# Fitting an antibody Fv to a VOC family protein

The target is a VOC family protein from Maritimibacter sp., possibly a single domain of it: MTTQPLVVWTELPVRDVASAAAFYDAVLGTKTTVDTSGPMPMANIGDMIDGVGCSLFEGTPGAATLAHFAVPALEAATERLTAAGGTVEGDAIEIPVGRFVYAADPDGNRIGLFEAKQAA

The starting Fv has these VH and VL chains: VH: EVQLVESGGGLVQPGGSLRLSCAASGFTFSDSDMHWVRQAPGKGLEWVAYILTFSGKTDYADSVKGRFTISADTSKNTAYLQMNSLRAEDTAVYYCSRLFYFGYSPIVFAYWGQGTLVTVSS VL: DIQMTQSPSSLSASVGDRVTITCRASQAIINYLAWYQQKPGKAPKLLIYAADRLASGVPSRFSGSGSGTDFTLTISSLQPEDFATYYCQSYFSGYTFGQGTKVEIK

Predicted structure:
């Protein structure tokens, strides 16, 4: 029997994705592919695509890691977030494994709220 | 590398129909978004429609609702725009485009085809 | 829907000039704004994302600034290849483009 992790994914802003990927590979003993096919480089540490992983993207060095929290019902969670002084940042985004929204807590930390797709 | 190639443009009379195709490669088409963006001669860019290939969800600009239908065939890695009841104001270059996801947010139209011209004229 | 208003609609400038283009959103969009460059007969090319981040391969003379409702694209020293039309685009809710700003070289 498995339980859903509270944090389901993370995003980490770095100055340079290739340098950061090399650093984390050295520290963690992983092998990371940097994707340069788009307008900016990005990578998932250790090429992890499932479980609780970490995406590297170009952002403000030293900014907080963005955690995506699992919620059973996205709209209800965003209503509670707003009532508690948080801010929802844009529309819900649909992806193959579910849907999520970016938000900010009252201190301005960016977070994600993720609702997993119901298993068929 | 991501490649998008539009086809199916041409000259059509008002009230006519045309189907545009967008052949895609270089990414997992079945887990993606596909958009159509058009540009009338000498005018700006206008978003037209999207489809999410993994769910079949679609949406349309108000200017084309009820007349245009976006679809996708994942076995052919191809998106389509079926355009019915065409009007002179639909004359434009039609681009297919795909978003680049920043983090997990779809953010920007980073991938564009070459465009295909649709002319609606008597 | 979010409305995006660019200013000016067109401008003429000399090589070496500093050029500033503005974009105003009808509601706050945080920093969910992109800038595109389009040359005649070509598809648009992404220049700036997240209001102030340069896309790969974009020259450093391009910069973006702003947040909320008011955004600016700046070309610090205009080059002959910068003759183009520039569009802002909101991706906060929907995908709304500004009407464009045509930059002509004197």
């Amino acid at each position: 029997m498995t339980t859903q992790p509270l944090v389901v994914w993370t995003e980490l802003p770095v100055r340079d994705v290739a340098s950061a990927a090399a650093f984390y590979d050295a520290v963690l003993g992983t092998k990371t592919t940097v994707d340069t096919s788009g307008p900016m480089p990005m990578a998932n540490i250790g090429d992890m695509i499932d479980g609780v992983g970490c995406s590297l993207f170009e952002g403000t060095p030293g900014a907080a890691t963005l955690a995506h929290f699992a919620v059973p019902a996205l709209e209800a969670a965003t209503e509670r977030l707003t009532a508690a002084g948080g801010t929802v940042e844009g529309d819900a985004i649909e992806i193959p494994v579910g849907r999520f929204v970016y938000a900010a807590d009252p201190d301005g930390n960016r977070i994600g709220l993720f609702e997993a797709k119901q298993a068929a | 590398e991501v490649q998008l190639v539009e086809s199916g443009g041409g000259l059509v009379q008002p009230g006519g129909s045309l189907r545009l195709s967008c052949a895609a490669s270089g990414f997992t088409f079945s887990d993606s978004d596909m958009h159509w963006v058009r540009q009338a001669p000498g005018k700006g860019l206008e978003w037209v429609a999207y489809i999410l290939t993994f769910s079949g969800k679609t949406d349309y600009a108000d200017s084309v609702k009820g007349r245009f239908t976006i679809s996708a065939d994942t076995s052919k890695n191809t998106a389509y725009l079926q355009m019915n009841s065409l009007r002179a104001e639909d004359t434009a270059v039609y681009y297919c485009s795909r978003l680049f996801y920043f983090g997990y947010s779809p953010i920007v139209f980073a991938y564009w085809g070459q465009g295909t011209l649709v002319t609606v004229s008597s | 829907d979010i409305q995006m208003t660019q200013s000016p609609s067109s401008l003429s400038a000399s090589v070496g000039d500093r050029v500033t283009i503005t974009c105003r959103a009808s509601q706050a969009i945080i920093n969910y704004l992109a800038w595109y460059q389009q040359k005649p007969g070509k598809a648009p090319k992404l220049l700036i994302y997240a209001a102030d981040r340069l896309a790969s391969g974009v020259p450093s003379r391009f910069s973006g600034s702003g947040s909320g409702t008011d955004f600016t694209l700046t070309i610090s020293s205009l080059q002959p290849e910068d003759f183009a039309t520039y569009y802002c685009q909101s991706y906060f809710s929907g995908y709304t483009f500004g009407q464009g700003t045509k930059v002509e070289i004197k």

The Fv spans a target loop at Gly38 to Met42, strand residues including Phe57, Phe100 and Tyr102, and the stretch from Glu89 to Pro96. CDR-H3 occupies the middle, flanked by CDR-H2 and VL. Numbering is sequential along each chain, not by an antibody scheme. Every structure and binding verdict here comes from computation, not experiment.

## Trial 1: VL Ala55 to Tyr

VL Ala55, in CDR-L2, only grazes target Pro39. What does a tyrosine do here?

Prediction: The replacement is expected to hurt greatly. The complex cannot be modelled reliably, so the new contacts are unknown. The ring may be too large for the space beside the target loop.

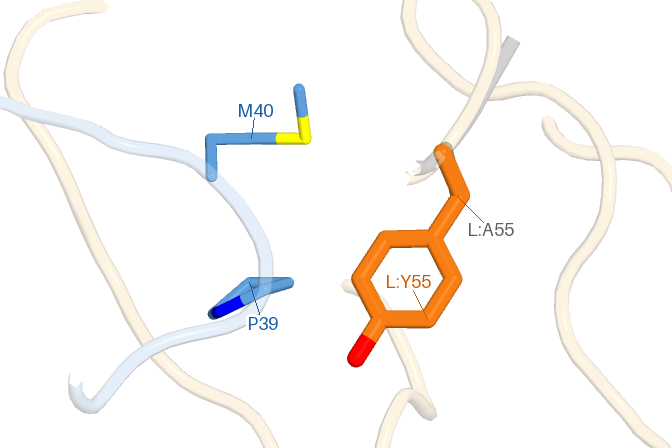
VL Ala55 to Tyr beside target Pro39 and Met40, with the old side chain gray, the new one orange and target residues blue. Throughout, dashed lines are the polar contacts of just the one model drawn; the discussion ignores those that don't recur across predictions.

## Trial 2: VH Tyr104 to Phe, VH Tyr111 to Arg

In CDR-H3, Tyr104 rests against target Trp9 and Phe100, and Tyr111 against target Gly38. How does this pair fare?

Prediction: It is expected to hurt. One replacement removes a hydroxyl and the other trades a ring for a charge, but with no dependable binding arrangement, neither can be singled out.

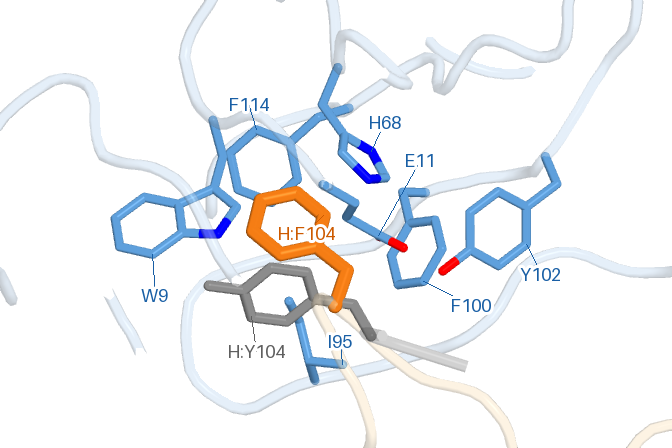
VH Tyr104 to Phe among target residues including Trp9, Glu11, Phe100 and Tyr102.

## Trial 3: VH Phe54 to Ile, VH Pro106 to Arg

Phe54 of CDR-H2 covers target Glu94, Ile95 and Pro96, while Pro106 of CDR-H3 meets target Ile93. What follows from replacing both?

Prediction: Binding is expected to suffer badly, and the Fv's position becomes uncertain. Losing a broad aromatic face, or putting a flexible, charged side chain beside an isoleucine, could each be responsible.

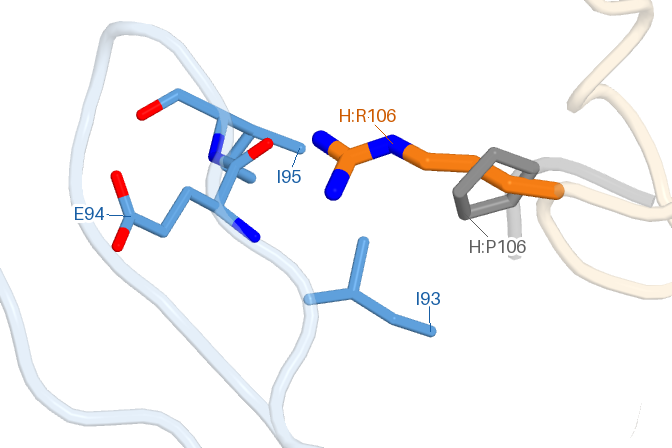
VH Pro106 to Arg, overlaid on the earlier design's arrangement, near target Ile93, Glu94 and Ile95.

## Trial 4: VH Phe102 to Tyr, VH Gly103 to Pro

In CDR-H3, Phe102 lies against target Met40 and Phe57, and Gly103 brushes target Glu11, Met42 and Tyr102. Do these replacements help or hurt?

Prediction: They are expected to help, and this becomes the running best. VH Tyr102 keeps the old contacts, adds target Pro41 and Met42, and hydrogen-bonds to the backbone of Pro41 and Glu58. VH Pro103 presses on target Glu11 and Phe57. Extra polar anchoring and a stiffer loop may both contribute.

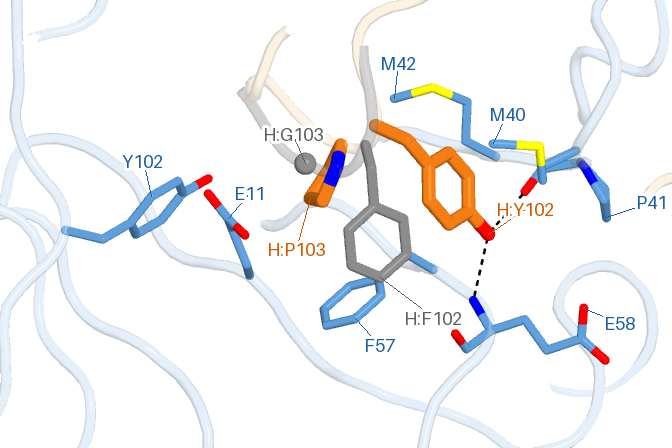
VH Phe102 to Tyr and Gly103 to Pro with target Glu11, Met40, Pro41, Met42, Phe57 and Glu58.

## Trial 5: VH Leu52 to Arg, VL Arg53 to Ser

VH Leu52, in CDR-H2, touches target Glu94. VL Arg53, in CDR-L2, touches target Gly59 and hydrogen-bonds to Thr60. What is the joint effect?

Prediction: The pair is expected to hurt severely, and no trustworthy complex emerges. Arginine could in principle pair with Glu94, but VH Lys57 already does so in the starting design. Serine may also be too short to reach Thr60.

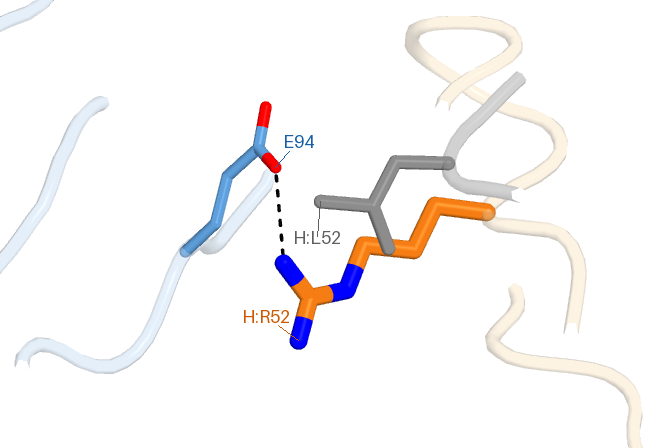
VH Leu52 to Arg beside target Glu94.

## Trial 6: VL Tyr49 to Leu

The framework residue VL Tyr49 sits against target Met40. How does leucine compare?

Prediction: Leucine is expected to help and joins the running best. It keeps the Met40 contact, while CDR-H3 shifts. VH Tyr101 gains hydrogen bonds to target Glu11 and Tyr102 and contact with target Phe100, as VH Tyr104 leaves target Trp9, Glu11 and Ser55. The benefit may therefore be indirect, with a smaller side chain letting the loop settle differently.

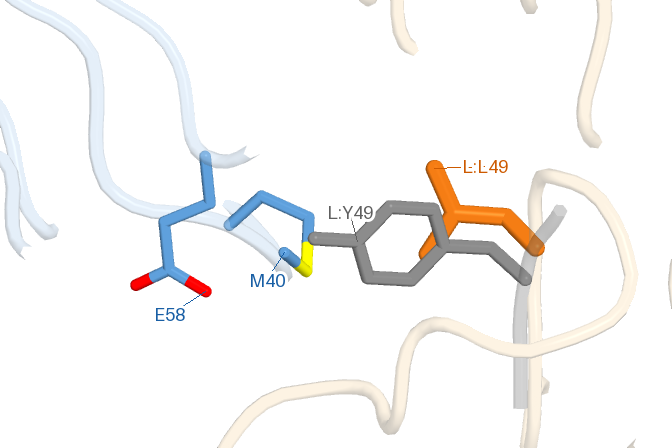
VL Tyr49 to Leu near target Met40 and Glu58.

## Trial 7: VH Tyr102 to Gly, VL Tyr32 to Lys

VH Tyr102 contacts target Met40, Met42, Phe57 and Glu58, bonding to the last one's backbone. VL Tyr32, in CDR-L1, hydrogen-bonds to target Arg110. What happens without these rings?

Prediction: Little change is expected, and the running best stands. The glycine only skims target Met40, and the lysine target Glu89. Neighbouring CDR-H3 residues gain some contacts and lose others, which does not clearly explain why the losses cost so little.

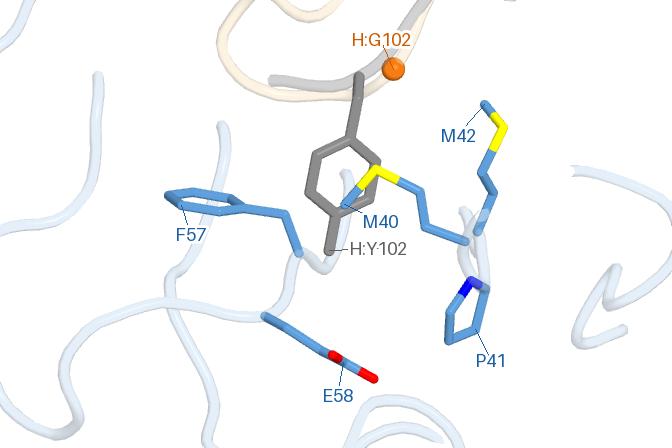
VH Tyr102 to Gly with target Met40, Pro41, Met42, Phe57 and Glu58.

## Trial 8: VL Phe92 to His

Phe92 of CDR-L3 lies over target Glu89 and Gly90 and shares a backbone hydrogen bond with Asp91. What difference does histidine make?

Prediction: It is expected to leave binding about the same and is not kept. The smaller, more polar ring makes only glancing contact with these residues, suggesting that the phenylalanine's grip adds little.

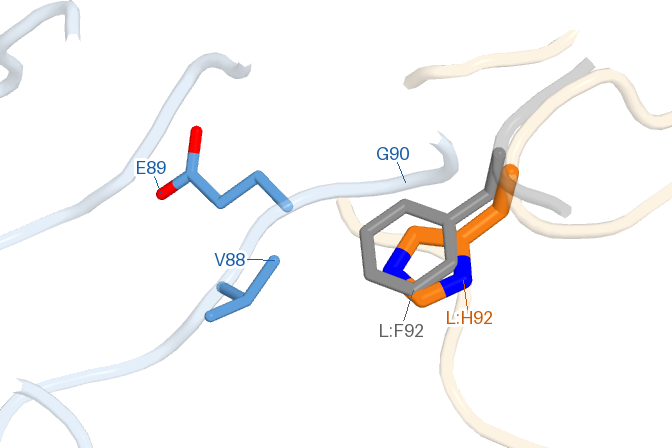
VL Phe92 to His beside target Val88, Glu89 and Gly90.

## Trial 9: VH Tyr104 to Leu

VH Tyr104 now sits against target Phe57, Leu66 and Arg110, its backbone hydrogen-bonded to target Tyr102. How does leucine fare there?

Prediction: This replacement is expected to help greatly and is carried forward. Leucine preserves those interactions and also nestles against target Tyr102. A compact, branched side chain probably fits this largely hydrophobic hollow better than a long, flat ring.

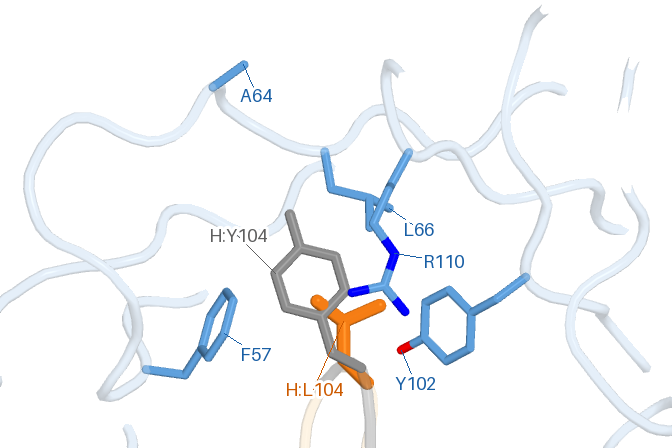
VH Tyr104 to Leu among target Phe57, Ala64, Leu66, Tyr102 and Arg110.

## Trial 10: VH Tyr111 to Ser

VH Tyr111 now makes only light contact with target Ser37, Gly38 and Pro39. What does serine change?

Prediction: Serine is expected to hurt. It has no lasting target contact, and VH Phe100 loses target Met40 while VL Ser56 loses its packing against Pro39, though VL Arg53 picks up Met40. The tyrosine may brace the residues that hold this loop.

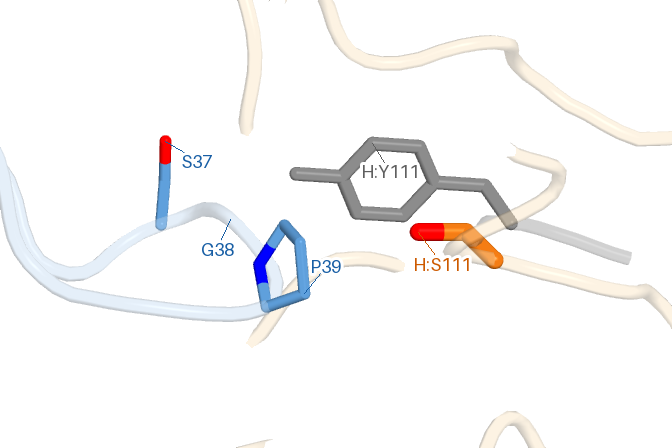
VH Tyr111 to Ser near target Ser37, Gly38 and Pro39.

## Trial 11: VH Pro103 to Ile, VL Tyr32 to Ser

VH Pro103 contacts target Glu11, Met42 and Phe57. VL Tyr32 touches target Glu89 and hydrogen-bonds to Arg110. How does the design respond?

Prediction: The pair is expected to do considerable harm. Isoleucine keeps Glu11 and Phe57 but loses Met42, and serine falls out of contact. VH Leu104 moves from target Leu66 toward His68 and Phe100, and both it and VH Tyr102 lose a hydrogen bond. A reshaped CDR-H3 is a plausible cause, though the serine may share the blame.

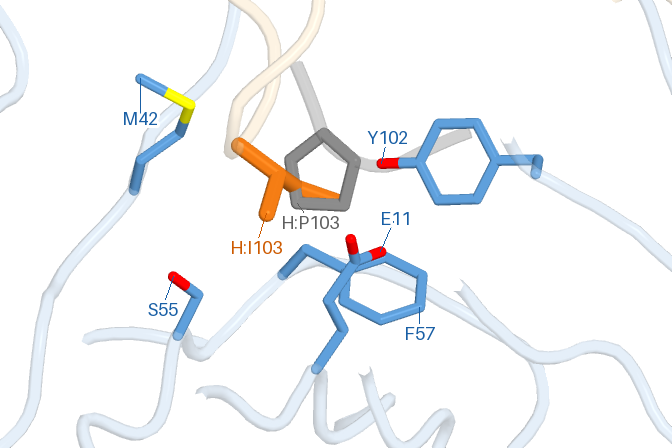
VH Pro103 to Ile with target Glu11, Met42, Ser55, Phe57 and Tyr102.

## Trial 12: VH Pro103 to Gly

VH Pro103, against target Glu11, Met42 and Phe57, alone returns to the starting glycine. What is the effect?

Prediction: This is expected to hurt greatly. Glycine merely brushes Glu11 and Met42. Again VH Leu104 leaves target Leu66 and loses its backbone bond to target Tyr102, while VH Tyr102 loses its bond to Pro41. Since isoleucine brings similar shifts, proline probably matters for the backbone shape it imposes as well as its contacts.

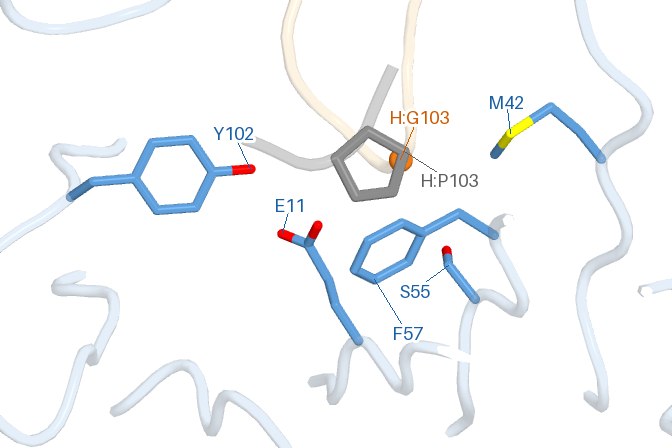
VH Pro103 to Gly with target Glu11, Met42, Ser55, Phe57 and Tyr102.

## Trial 13: VH Tyr102 to Arg, VL Tyr32 to Lys

VH Tyr102 touches target Met40, Met42 and Phe57 and bonds to the backbone of Pro41 and Glu58. VL Tyr32 meets target Glu89 and Arg110. What do two positive side chains do?

Prediction: They are expected to hurt substantially. Arginine loses Met42 and the Pro41 bond, lysine sits near the like charge of target Arg110, and VH Leu104 slips off target Leu66. The same lysine was tolerated alongside glycine in trial 7, so repulsion alone is an incomplete explanation. The arginine, or the newer Leu104 setting, may make the difference.

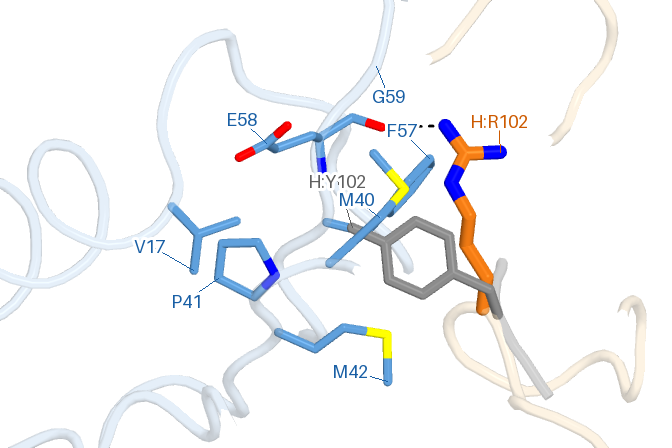
VH Tyr102 to Arg with target residues including Met40, Pro41, Met42, Phe57 and Glu58.

## Trial 14: VH Phe100 to Ile, VL Leu49 to Ile

VH Phe100, in CDR-H3, spans target Gly38, Pro39 and Met40, and VL Leu49 also touches Met40. How does isoleucine serve at both?

Prediction: Binding is expected to be hurt badly. VL Ile49 retains Met40, but VH Ile100 reaches only Pro39. Reduced coverage of the loop is a likely reason, although neither replacement is tested alone.

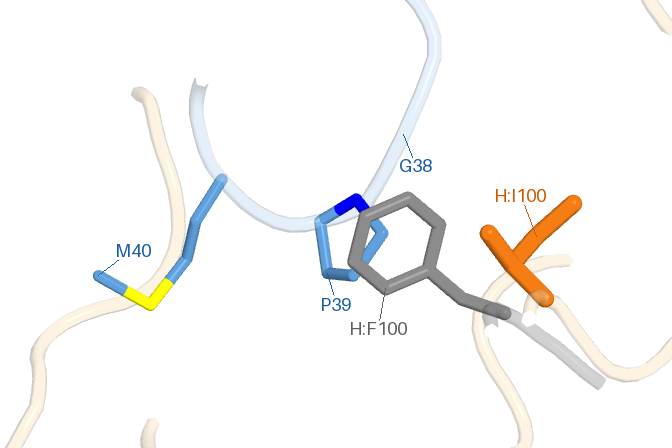
VH Phe100 to Ile beside target Gly38, Pro39 and Met40.

## Trial 15: VH Ile107 to Arg, VL Phe92 to Tyr

VH Ile107, in CDR-H3, has no persistent target contact. VL Phe92 lies on target Glu89 and Gly90, with a backbone bond to Asp91. What does this pair bring?

Prediction: It is expected to help and becomes the running best. Arginine forms a salt bridge with target Asp91, while tyrosine keeps the old contacts and adds a hydrogen bond to the backbone of target Val88. Both suit this acidic, polar stretch, and their shares of the gain are unknown.

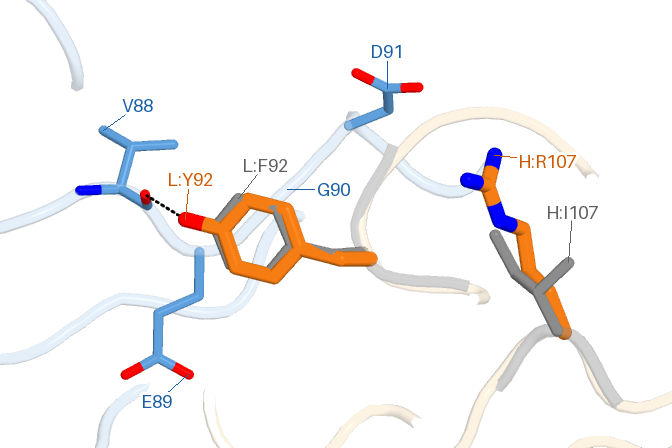
VL Phe92 to Tyr and VH Ile107 to Arg with target Val88, Glu89, Gly90 and Asp91.

## The final design

The best design overall carries Tyr102, Pro103, Leu104 and Arg107 in VH, and Leu49 and Tyr92 in VL. Its interface is modelled with confidence, and it is predicted to bind far better than the start.

Its sequences are: VH: EVQLVESGGGLVQPGGSLRLSCAASGFTFSDSDMHWVRQAPGKGLEWVAYILTFSGKTDYADSVKGRFTISADTSKNTAYLQMNSLRAEDTAVYYCSRLFYYPLSPRVFAYWGQGTLVTVSS VL: DIQMTQSPSSLSASVGDRVTITCRASQAIINYLAWYQQKPGKAPKLLILAADRLASGVPSRFSGSGSGTDFTLTISSLQPEDFATYYCQSYYSGYTFGQGTKVEIK

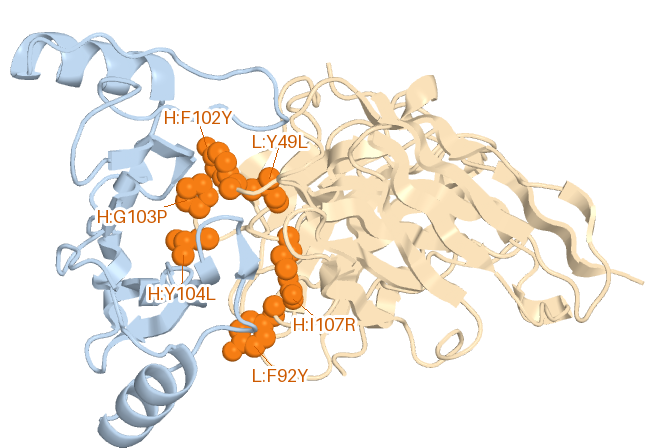
The whole final complex, with the target pale blue, the binder pale orange and side chains that differ from the start as orange spheres.

## What this target wants

The predictions most clearly favor a shaped, hydrophobic CDR-H3 tip: proline at VH 103 against target Glu11, Met42 and Phe57, and leucine at VH 104 against target Leu66 and Tyr102. Tyrosine at VH 102 adds bonds to the target backbone, though its necessity is less certain.

Around target Pro39 and Met40, they favor leucine at VL 49, small alanine at VL 55, tyrosine at VH 111 and probably phenylalanine at VH 100. Along target Val88 to Asp91, they favor arginine at VH 107 together with tyrosine at VL 92.

They argue against bulk at VL 55, glycine at VH 103 and serine at VH 111. On the weaker evidence of paired replacements, they also discourage arginine at VH 52, 102 or 106, and giving up VH Phe54 or VL Arg53.